Student: What surface does this minibinder cover? The target is a TOMM precursor leader peptide-binding protein from Kitasatospora, and the binder has 63 residues.

Target: MNTKNARPPVVLPVGPFGEAVAERLGAAAPAFETVTGVAAAGARPVVLASWRPSRAVARELDGTPGVPWWLPVTYTHPVIHVGPVFGPGLPGCHECLETRVLSTDPRPEYVEALWDLYDEDPSAGPPGHLGHHAVIAAGLARALAGEPTTAVRSLYTYHVLTGDIISHTFVPLPSCPRWAGRTGDVAGRDGAA

Starting binder: MSKEEVLKFFEMSEEQYEKLKELAKEEGEDPDALLEYFEDMAIAMILGLPIKKAREEWKKLLK

Co-folded model of the target and the binder:
Amino acid sequence: MNTKNARPPVVLPVGPFGEAVAERLGAAAPAFETVTGVAAAGARPVVLASWRPSRAVARELDGTPGVPWWLPVTYTHPVIHVGPVFGPGLPGCHECLETRVLSTDPRPEYVEALWDLYDEDPSAGPPGHLGHHAVIAAGLARALAGEPTTAVRSLYTYHVLTGDIISHTFVPLPSCPRWAGRTGDVAGRDGAA
Amino acid sequence: MSKEEVLKFFEMSEEQYEKLKELAKEEGEDPDALLEYFEDMAIAMILGLPIKKAREEWKKLLK
Repeated sequence: MNTKNARPPVVLPVGPFGEAVAERLGAAAPAFETVTGVAAAGARPVVLASWRPSRAVARELDGTPGVPWWLPVTYTHPVIHVGPVFGPGLPGCHECLETRVLSTDPRPEYVEALWDLYDEDPSAGPPGHLGHHAVIAAGLARALAGEPTTAVRSLYTYHVLTGDIISHTFVPLPSCPRWAGRTGDVAGRDGAA
Repeated sequence: MSKEEVLKFFEMSEEQYEKLKELAKEEGEDPDALLEYFEDMAIAMILGLPIKKAREEWKKLLK
């Protein structure tokens, strides 16, 4: 898979942190254009930058056949998650990531309820962030966007309290249609979210 | 943490919290236990620890 000639990504910001990330990605060359909805992206790759989980928007992106690839940048205080890269030619889907997150939580139904609230109420979310949070998140997003197929199954976490930036391997579910149909893919590694 | 502290941590209004309780009930969970779970989540986030360890470590820090 070759993405060197891919159209420039756009940024879909959600909330104050998302807008701060979009500003940073728009300010440096190549500039990522800000859009206000999945439909406005057209056939361009998408960075979904959000101040908290945006499950419904993420699932919409993942189900949109014209989007060649996309990646989430999500602030789940005190950790900023960047990636993995999703797309129709890539292993795994956002529902796999969701399932991995829920499977490690002792009360997954409460997490689902929180995600439901965020999907239903655009004003719900923690607005706090510092400027360098957005700078670092934008830098990590740009790094993944520059080599989206090489960074397949890569997920970065930036812990804002410790300053640690850690690369993890995202391991799709064995039952994922995009994973199950890909013979010969390498098995996952430690550190998947 | 008190309810007020938990809501402040998540910057959640009383209205949003009541909606969250309704959503938790729709997911089949006890809405009266919601506060305890989100307290654990807030503590885990403050300490940078897994949620299962957060309450034990929090108790050690309270004097």

Tutor: It covers a target helix bearing hydrophobic and acidic side chains, along with nearby loops and strands. None of these binders has been made or assayed, so the structures and outcomes are all predictions.

Student: What happens with E11G/E29H in the starting binder?

Tutor: This mutant ranks better and becomes the best design so far. The starting binder has no reliable placement, so there are no old contacts to compare. Now the binder's loop residue G11 makes a backbone-to-backbone hydrogen bond with target G125, and H29, in another binder loop, rests against target Y110. Glycine's flexibility may let the backbones meet, but the mutations arrive together, so neither gets sole credit.

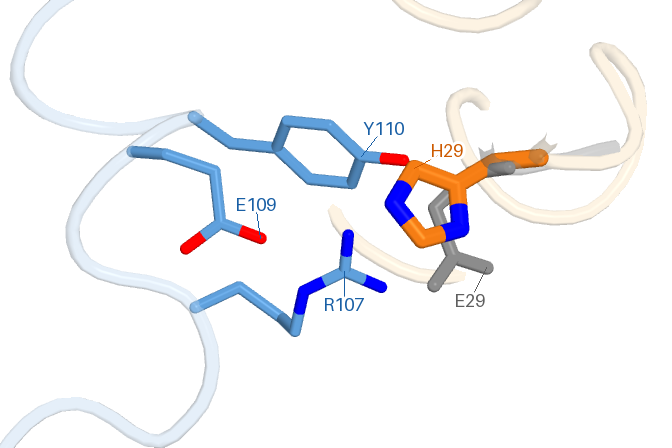
E29H near target R107, E109 and Y110, with the old binder laid onto the new pose, the old side chain gray, the new one orange and target residues blue. The close-ups each come from a single predicted structure, whose polar contacts are dashed; the text goes by what most predictions agree on, which may be fewer bonds.

Student: Building on that, what about F9L in the binder's first helix?

Tutor: It is expected to hurt. Binder F9 lies against target H77, and with leucine the binder has no dependable position. Leucine is still hydrophobic, so the histidine may favor a flat aromatic partner.

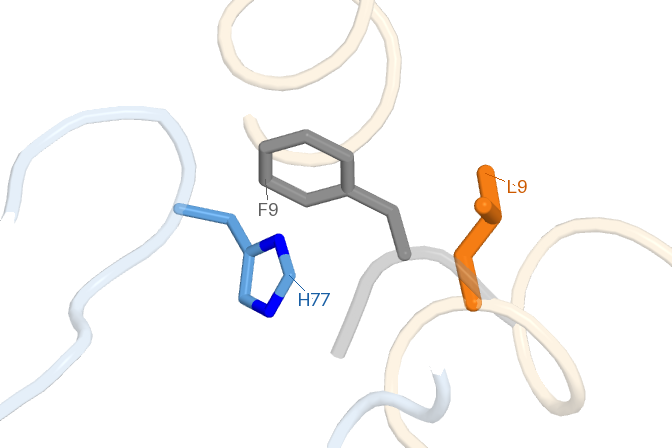
F9L beside target H77.

Student: How does F38H/I51V fare?

Tutor: It ranks far worse. F38, in the binder's third helix, nestles against target Y110 and L114, while I51, in the fourth, meets target P106. The mutant cannot be placed with confidence. Histidine is more polar than phenylalanine and valine is shorter than isoleucine, so either could weaken the hydrophobic fit.

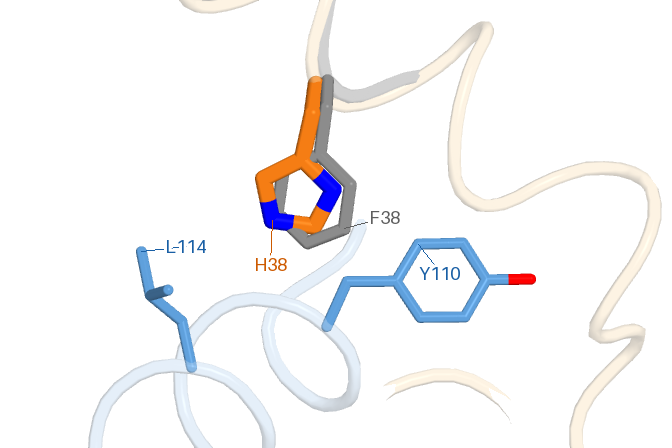
F38H with target Y110 and L114.

Student: And putting a charge in with F9E?

Tutor: That ranks worse. The ring's contact with target H77 gives way to a glutamate that only grazes target P126, and binder M45 shifts from target T76 to H77. As with leucine, losing the aromatic ring is a plausible cause.

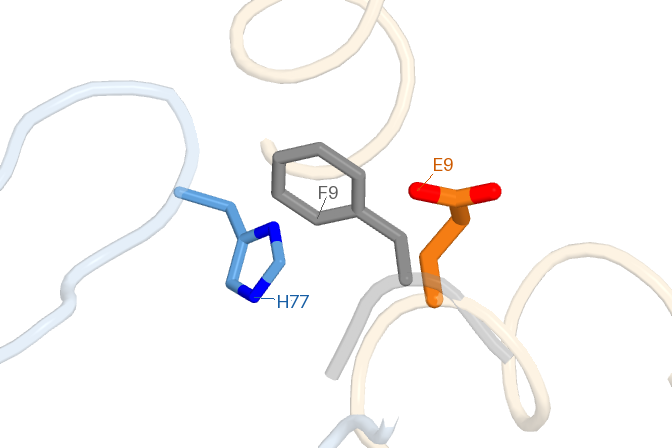
F9E next to target H77.

Student: What does L23I/L34F do?

Tutor: The pair is expected to hurt. Beforehand, L23 in the binder's second helix has no stable target contact, while L34 in the third leans on target Y110. Afterward the binding arrangement is uncertain. Phenylalanine might crowd Y110, or the beta-branched isoleucine might suit its helix less well.

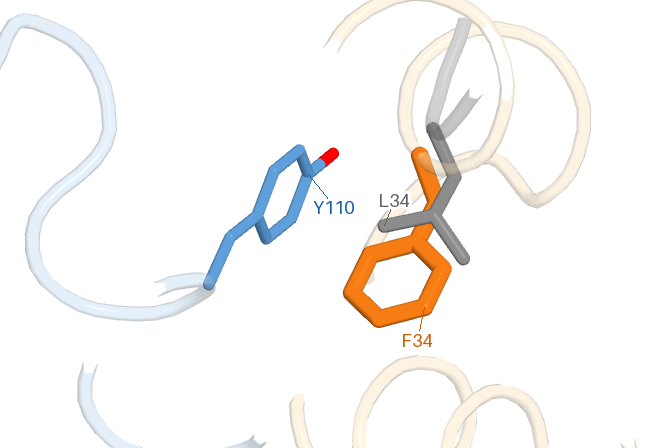
L34F beside target Y110.

Student: Suppose the binder gets F38W/I46K?

Tutor: Then it ranks far worse. Binder F38 sits against target Y110 and L114, and I46, on the same helix, just brushes target P78 and H159. No convincing complex emerges for the mutant. Tryptophan may be too bulky, or lysine's charge may be unwelcome, and the effects cannot be separated.

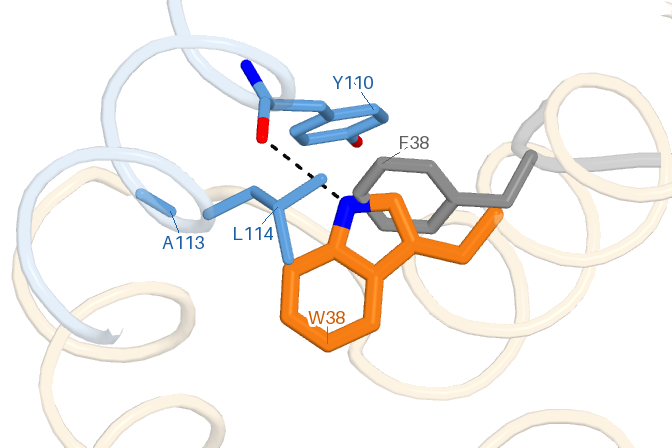
F38W among target Y110, A113 and L114.

Student: Y37F removes a hydroxyl. What follows?

Tutor: It ranks worse. Y37, in the binder's third helix, hydrogen-bonds to target D105 and lies against D105, R107 and Y110. Phenylalanine keeps the ring but cannot make that bond, and the binder's placement becomes unreliable. This suggests that the hydroxyl helps position the helix against the target loop.

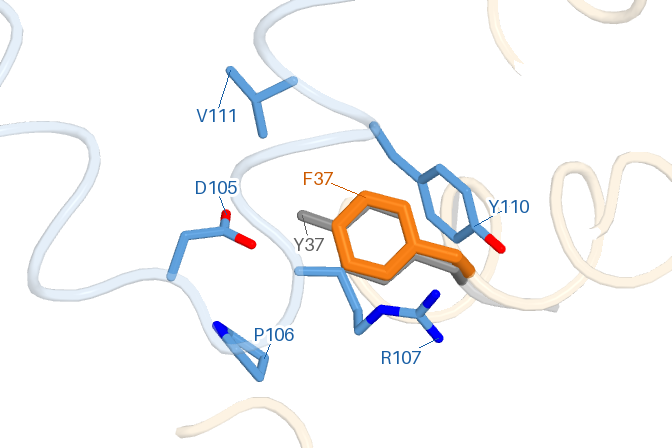
Y37F with target D105, P106, R107, Y110 and V111.

Student: What about L20M in the binder's second helix?

Tutor: Methionine is expected to hurt. Binder L20 fits against target A113, whereas the mutant has no trustworthy pose. Compact, branched leucine may cover the small alanine better than a longer, more flexible chain does.

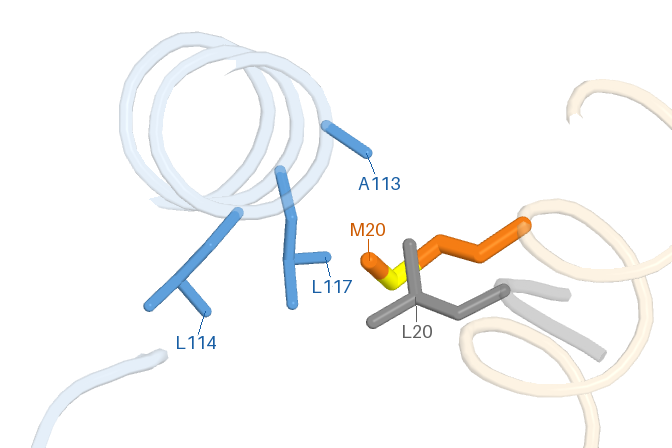
L20M near target A113, L114 and L117.

Student: Where does Q16N/L34N land?

Tutor: It ranks about the same and is not carried forward. Binder Q16, in the second helix, touches target L117 and A124 and hydrogen-bonds to D121. The shorter N16 keeps L117 and the bond but loses A124. Binder N34 only skims target Y110, which leucine rests firmly against. Meanwhile binder L23 gains contact with target A113, and binder A24 with Y110, perhaps offsetting the losses.

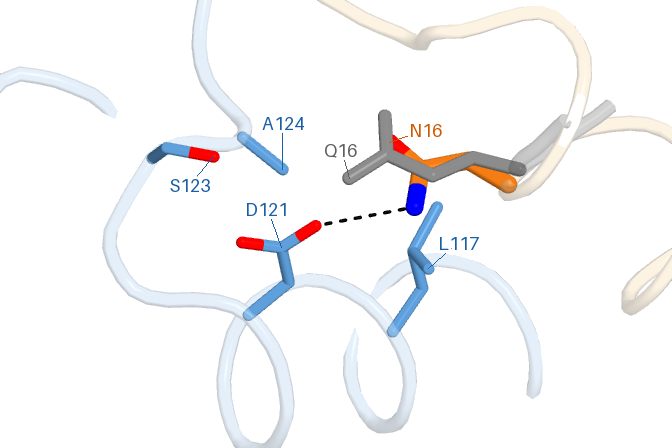
Q16N with target L117, D121, S123 and A124.

Student: What is the effect of F10P?

Tutor: The mutant ranks worse. F10, in the binder's first helix, presses on target L114 and hydrogen-bonds through its backbone to target Y118. Proline makes only glancing contact with target G125 and P126. Binder G11 also loses its bond to G125, binder K19 replaces Q16 against target L117, and binder M45 moves from target T76 to H77. Proline removes the aromatic ring and constrains the backbone, either of which could drive this rearrangement.

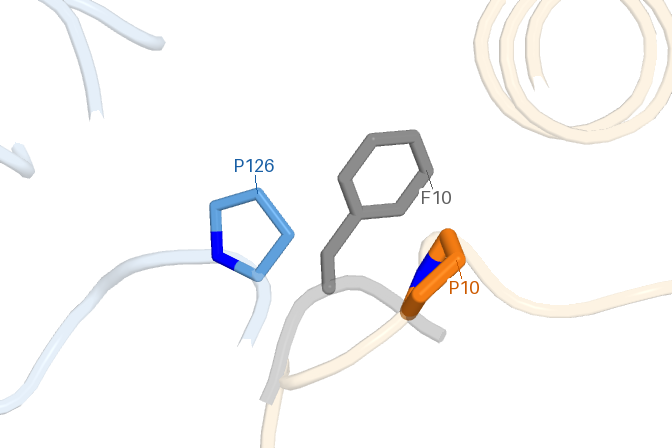
F10P near target P126, with the old binder laid onto the new pose.

Student: And changing both its neighbors, with F9N/G11D?

Tutor: That is expected to hurt a great deal. Binder F9 contacts target H77 and binder G11 bonds to the backbone of target G125, but the mutant finds no clear placement. Losing the ring fits the other results at position 9. Aspartate might also restrict the loop, though its share is unknown.

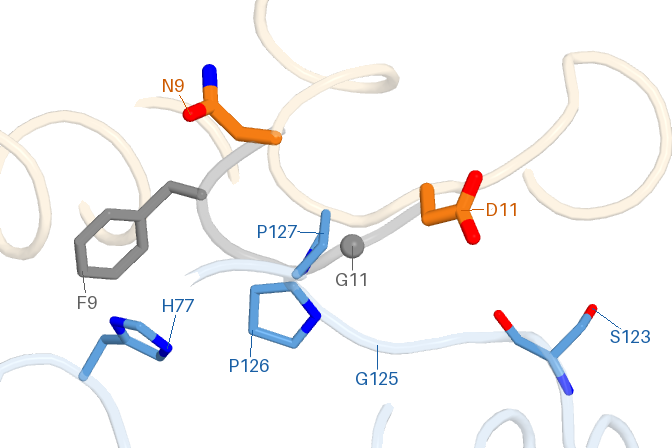
G11D and F9N with target H77, S123, G125, P126 and P127.

Student: How about K19R/L20E?

Tutor: It ranks far worse. In the binder's second helix, K19 forms a salt bridge with target E120, and L20 covers target A113. The mutant's pose is too uncertain to read. Arginine preserves the positive charge, while glutamate brings a charge to a hydrophobic contact. The latter looks more disruptive, but this pair alone cannot establish that.

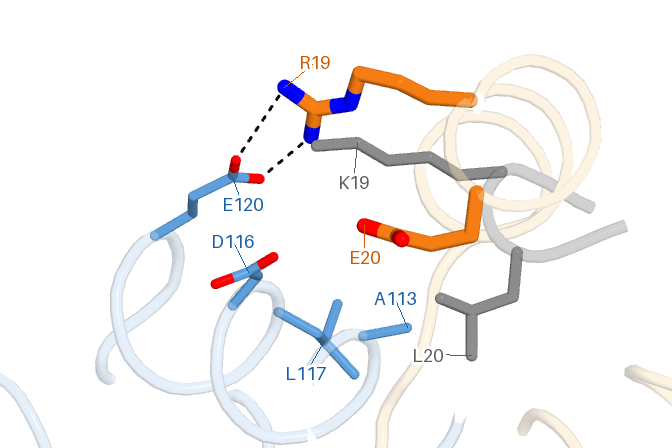
L20E and K19R with target A113, D116, L117 and E120.

Student: What comes of L34I/F38Y?

Tutor: This one ranks worse. Binder L34 and F38 both meet target Y110, with F38 also reaching L114, and the mutant lacks a reliable fit. Tyrosine's hydroxyl could be awkward to bury there, or isoleucine's branching could disturb the helix.

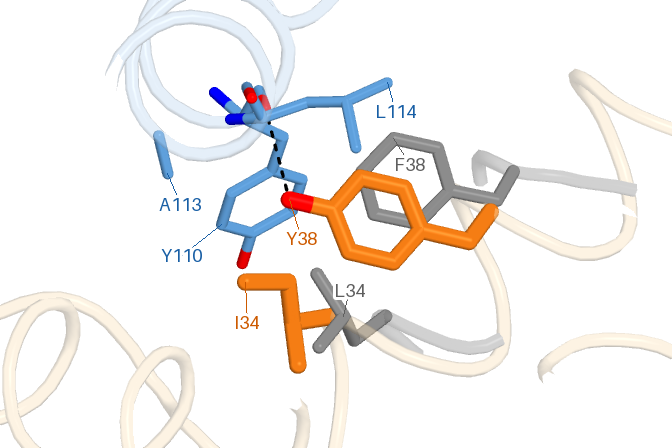
F38Y and L34I beside target Y110, A113 and L114.

Student: What do the predictions say about M45Q/L62T?

Tutor: It is expected to help, and joins E11G/E29H in the best design so far. In the binder's third helix, M45 rests on target T76, whereas Q45 hydrogen-bonds to the backbone of target H77. Binder L20 also gains contact with target L117. Position 62, in the binder's fourth helix, has no lasting target contact before or after. An amide suits an exposed backbone, making Q45 a tempting explanation, but L62T could contribute indirectly.

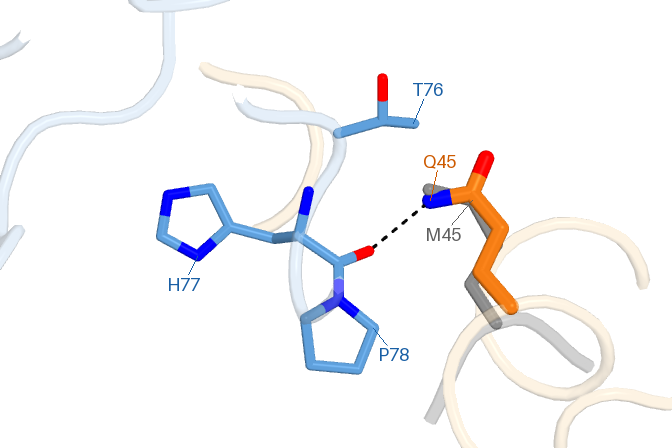
M45Q with target T76, H77 and P78.

Student: On that design, what does K19R do alone?

Tutor: It ranks far better and is kept in the best design so far. In the preceding design, binder K19 no longer holds a steady target contact. R19 lies along target L117 and E120 and forms a salt bridge with E120, probably aided by its reach and broad charged group. Binder L23 gains target D116 and L117, and binder A33 gains target Y110, while binder Q16 leaves L117 and H29 leaves Y110. This also points toward L20E as the trouble in K19R/L20E, although the backgrounds differ.

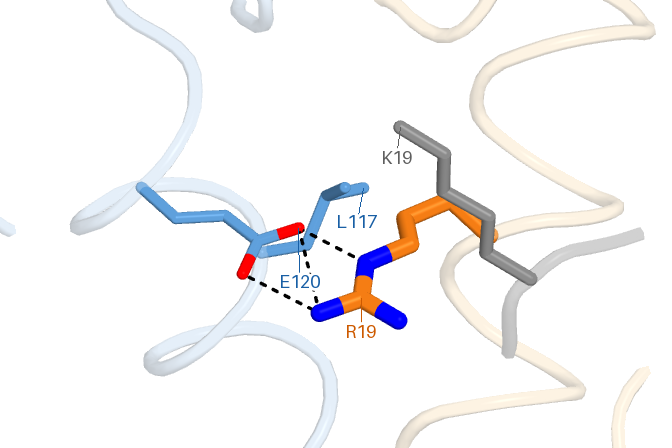
K19R beside target L117 and E120.

Student: How does M12I/A24V compare with that?

Tutor: It ranks about level, so neither mutation is kept. At the binder's loop position 12, isoleucine touches target L117 as methionine does. In the binder's second helix, A24 hardly reaches target A113, while V24 settles against Y110. However, binder Y37 loses its packing against target D105 and V111, and binder M41 loses V111. The gains and losses may cancel.

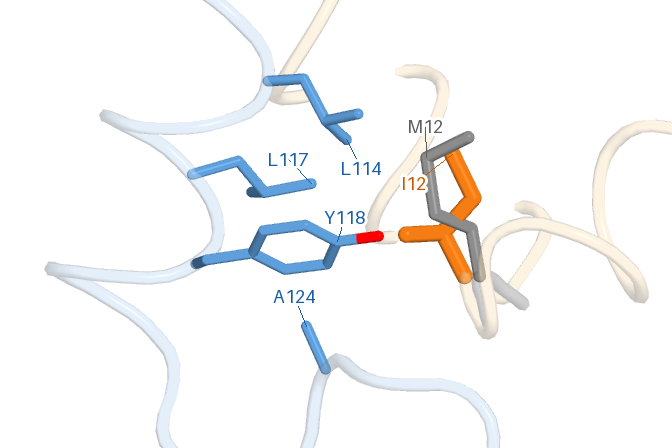
M12I among target L114, L117, Y118 and A124.

Student: And L20F/A33K?

Tutor: Together they are expected to hurt badly. Binder L20 contacts target A113 and L117, while F20 contacts A113 and L114. In the binder's third helix, A33 sits against target Y110, but K33 has no stable partner. Binder Q16 gains target L117 and binder H29 hydrogen-bonds to Y110, yet binder M12 loses L117, and Q16 loses its bond to target S123 and its contact with A124. Extra bulk at either position may shift the fit along the target helix.

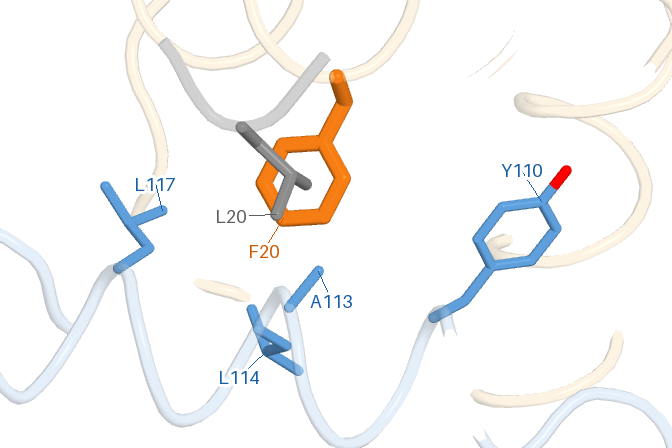
L20F with target Y110, A113, L114 and L117.

Student: What about reversing a charge with E27K?

Tutor: It ranks worse. E27, in the binder's second helix, has no persistent target contact, while K27 forms a salt bridge with target D116. That looks favorable, so the contacts do not explain the result.

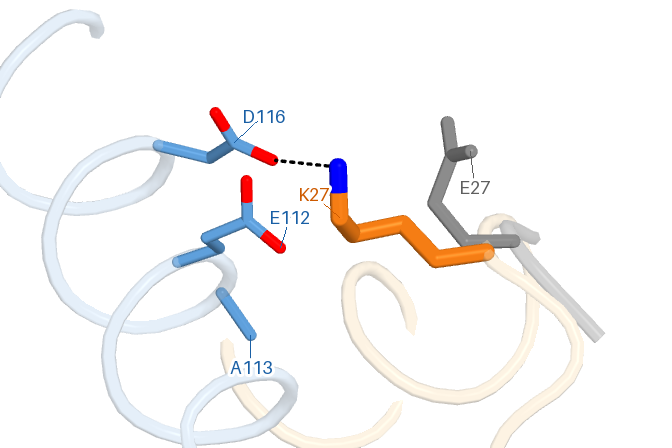
E27K near target E112, A113 and D116.

Student: Which design is best overall?

Tutor: The one carrying E11G/K19R/E29H/M45Q/L62T. It ranks far better than the start and has a confidently predicted interface.

Final binder: MSKEEVLKFFGMSEEQYERLKELAKEEGHDPDALLEYFEDMAIAQILGLPIKKAREEWKKLTK

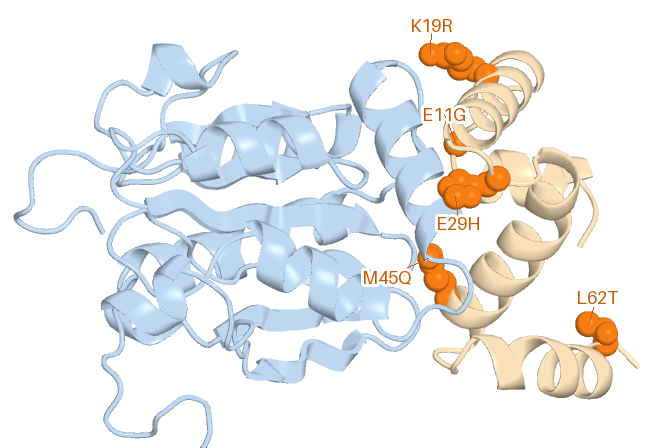
The whole final complex, with the target pale blue, the binder pale orange and side chains that differ from the start as orange spheres.

Student: So what does this target want from a binder?

Tutor: The predictions favor close hydrophobic cover of the target helix at Y110, A113, L114 and L117. The binder supplies it with phenylalanines at 10 and 38 and leucine at 20, supported by M12, L23, A33 and L34. They also favor an aromatic ring at binder position 9 against target H77, tyrosine at 37 to bond with target D105, and arginine at 19 to pair with target E120. Binder G11 and Q45 add hydrogen bonds to the target's backbone, though each arrives with a second mutation, and an amide at binder position 16 reaches target D121.

On the binder, the predictions argue against removing the ring at 9 or the hydroxyl at 37, putting proline at 10, or replacing leucine at 20. Every replacement of F38 also ranks worse or far worse, though always alongside another mutation. Positions 12, 16, 24 and 34 show some tolerance. Finally, E27K shows that adding a salt bridge need not improve predicted binding.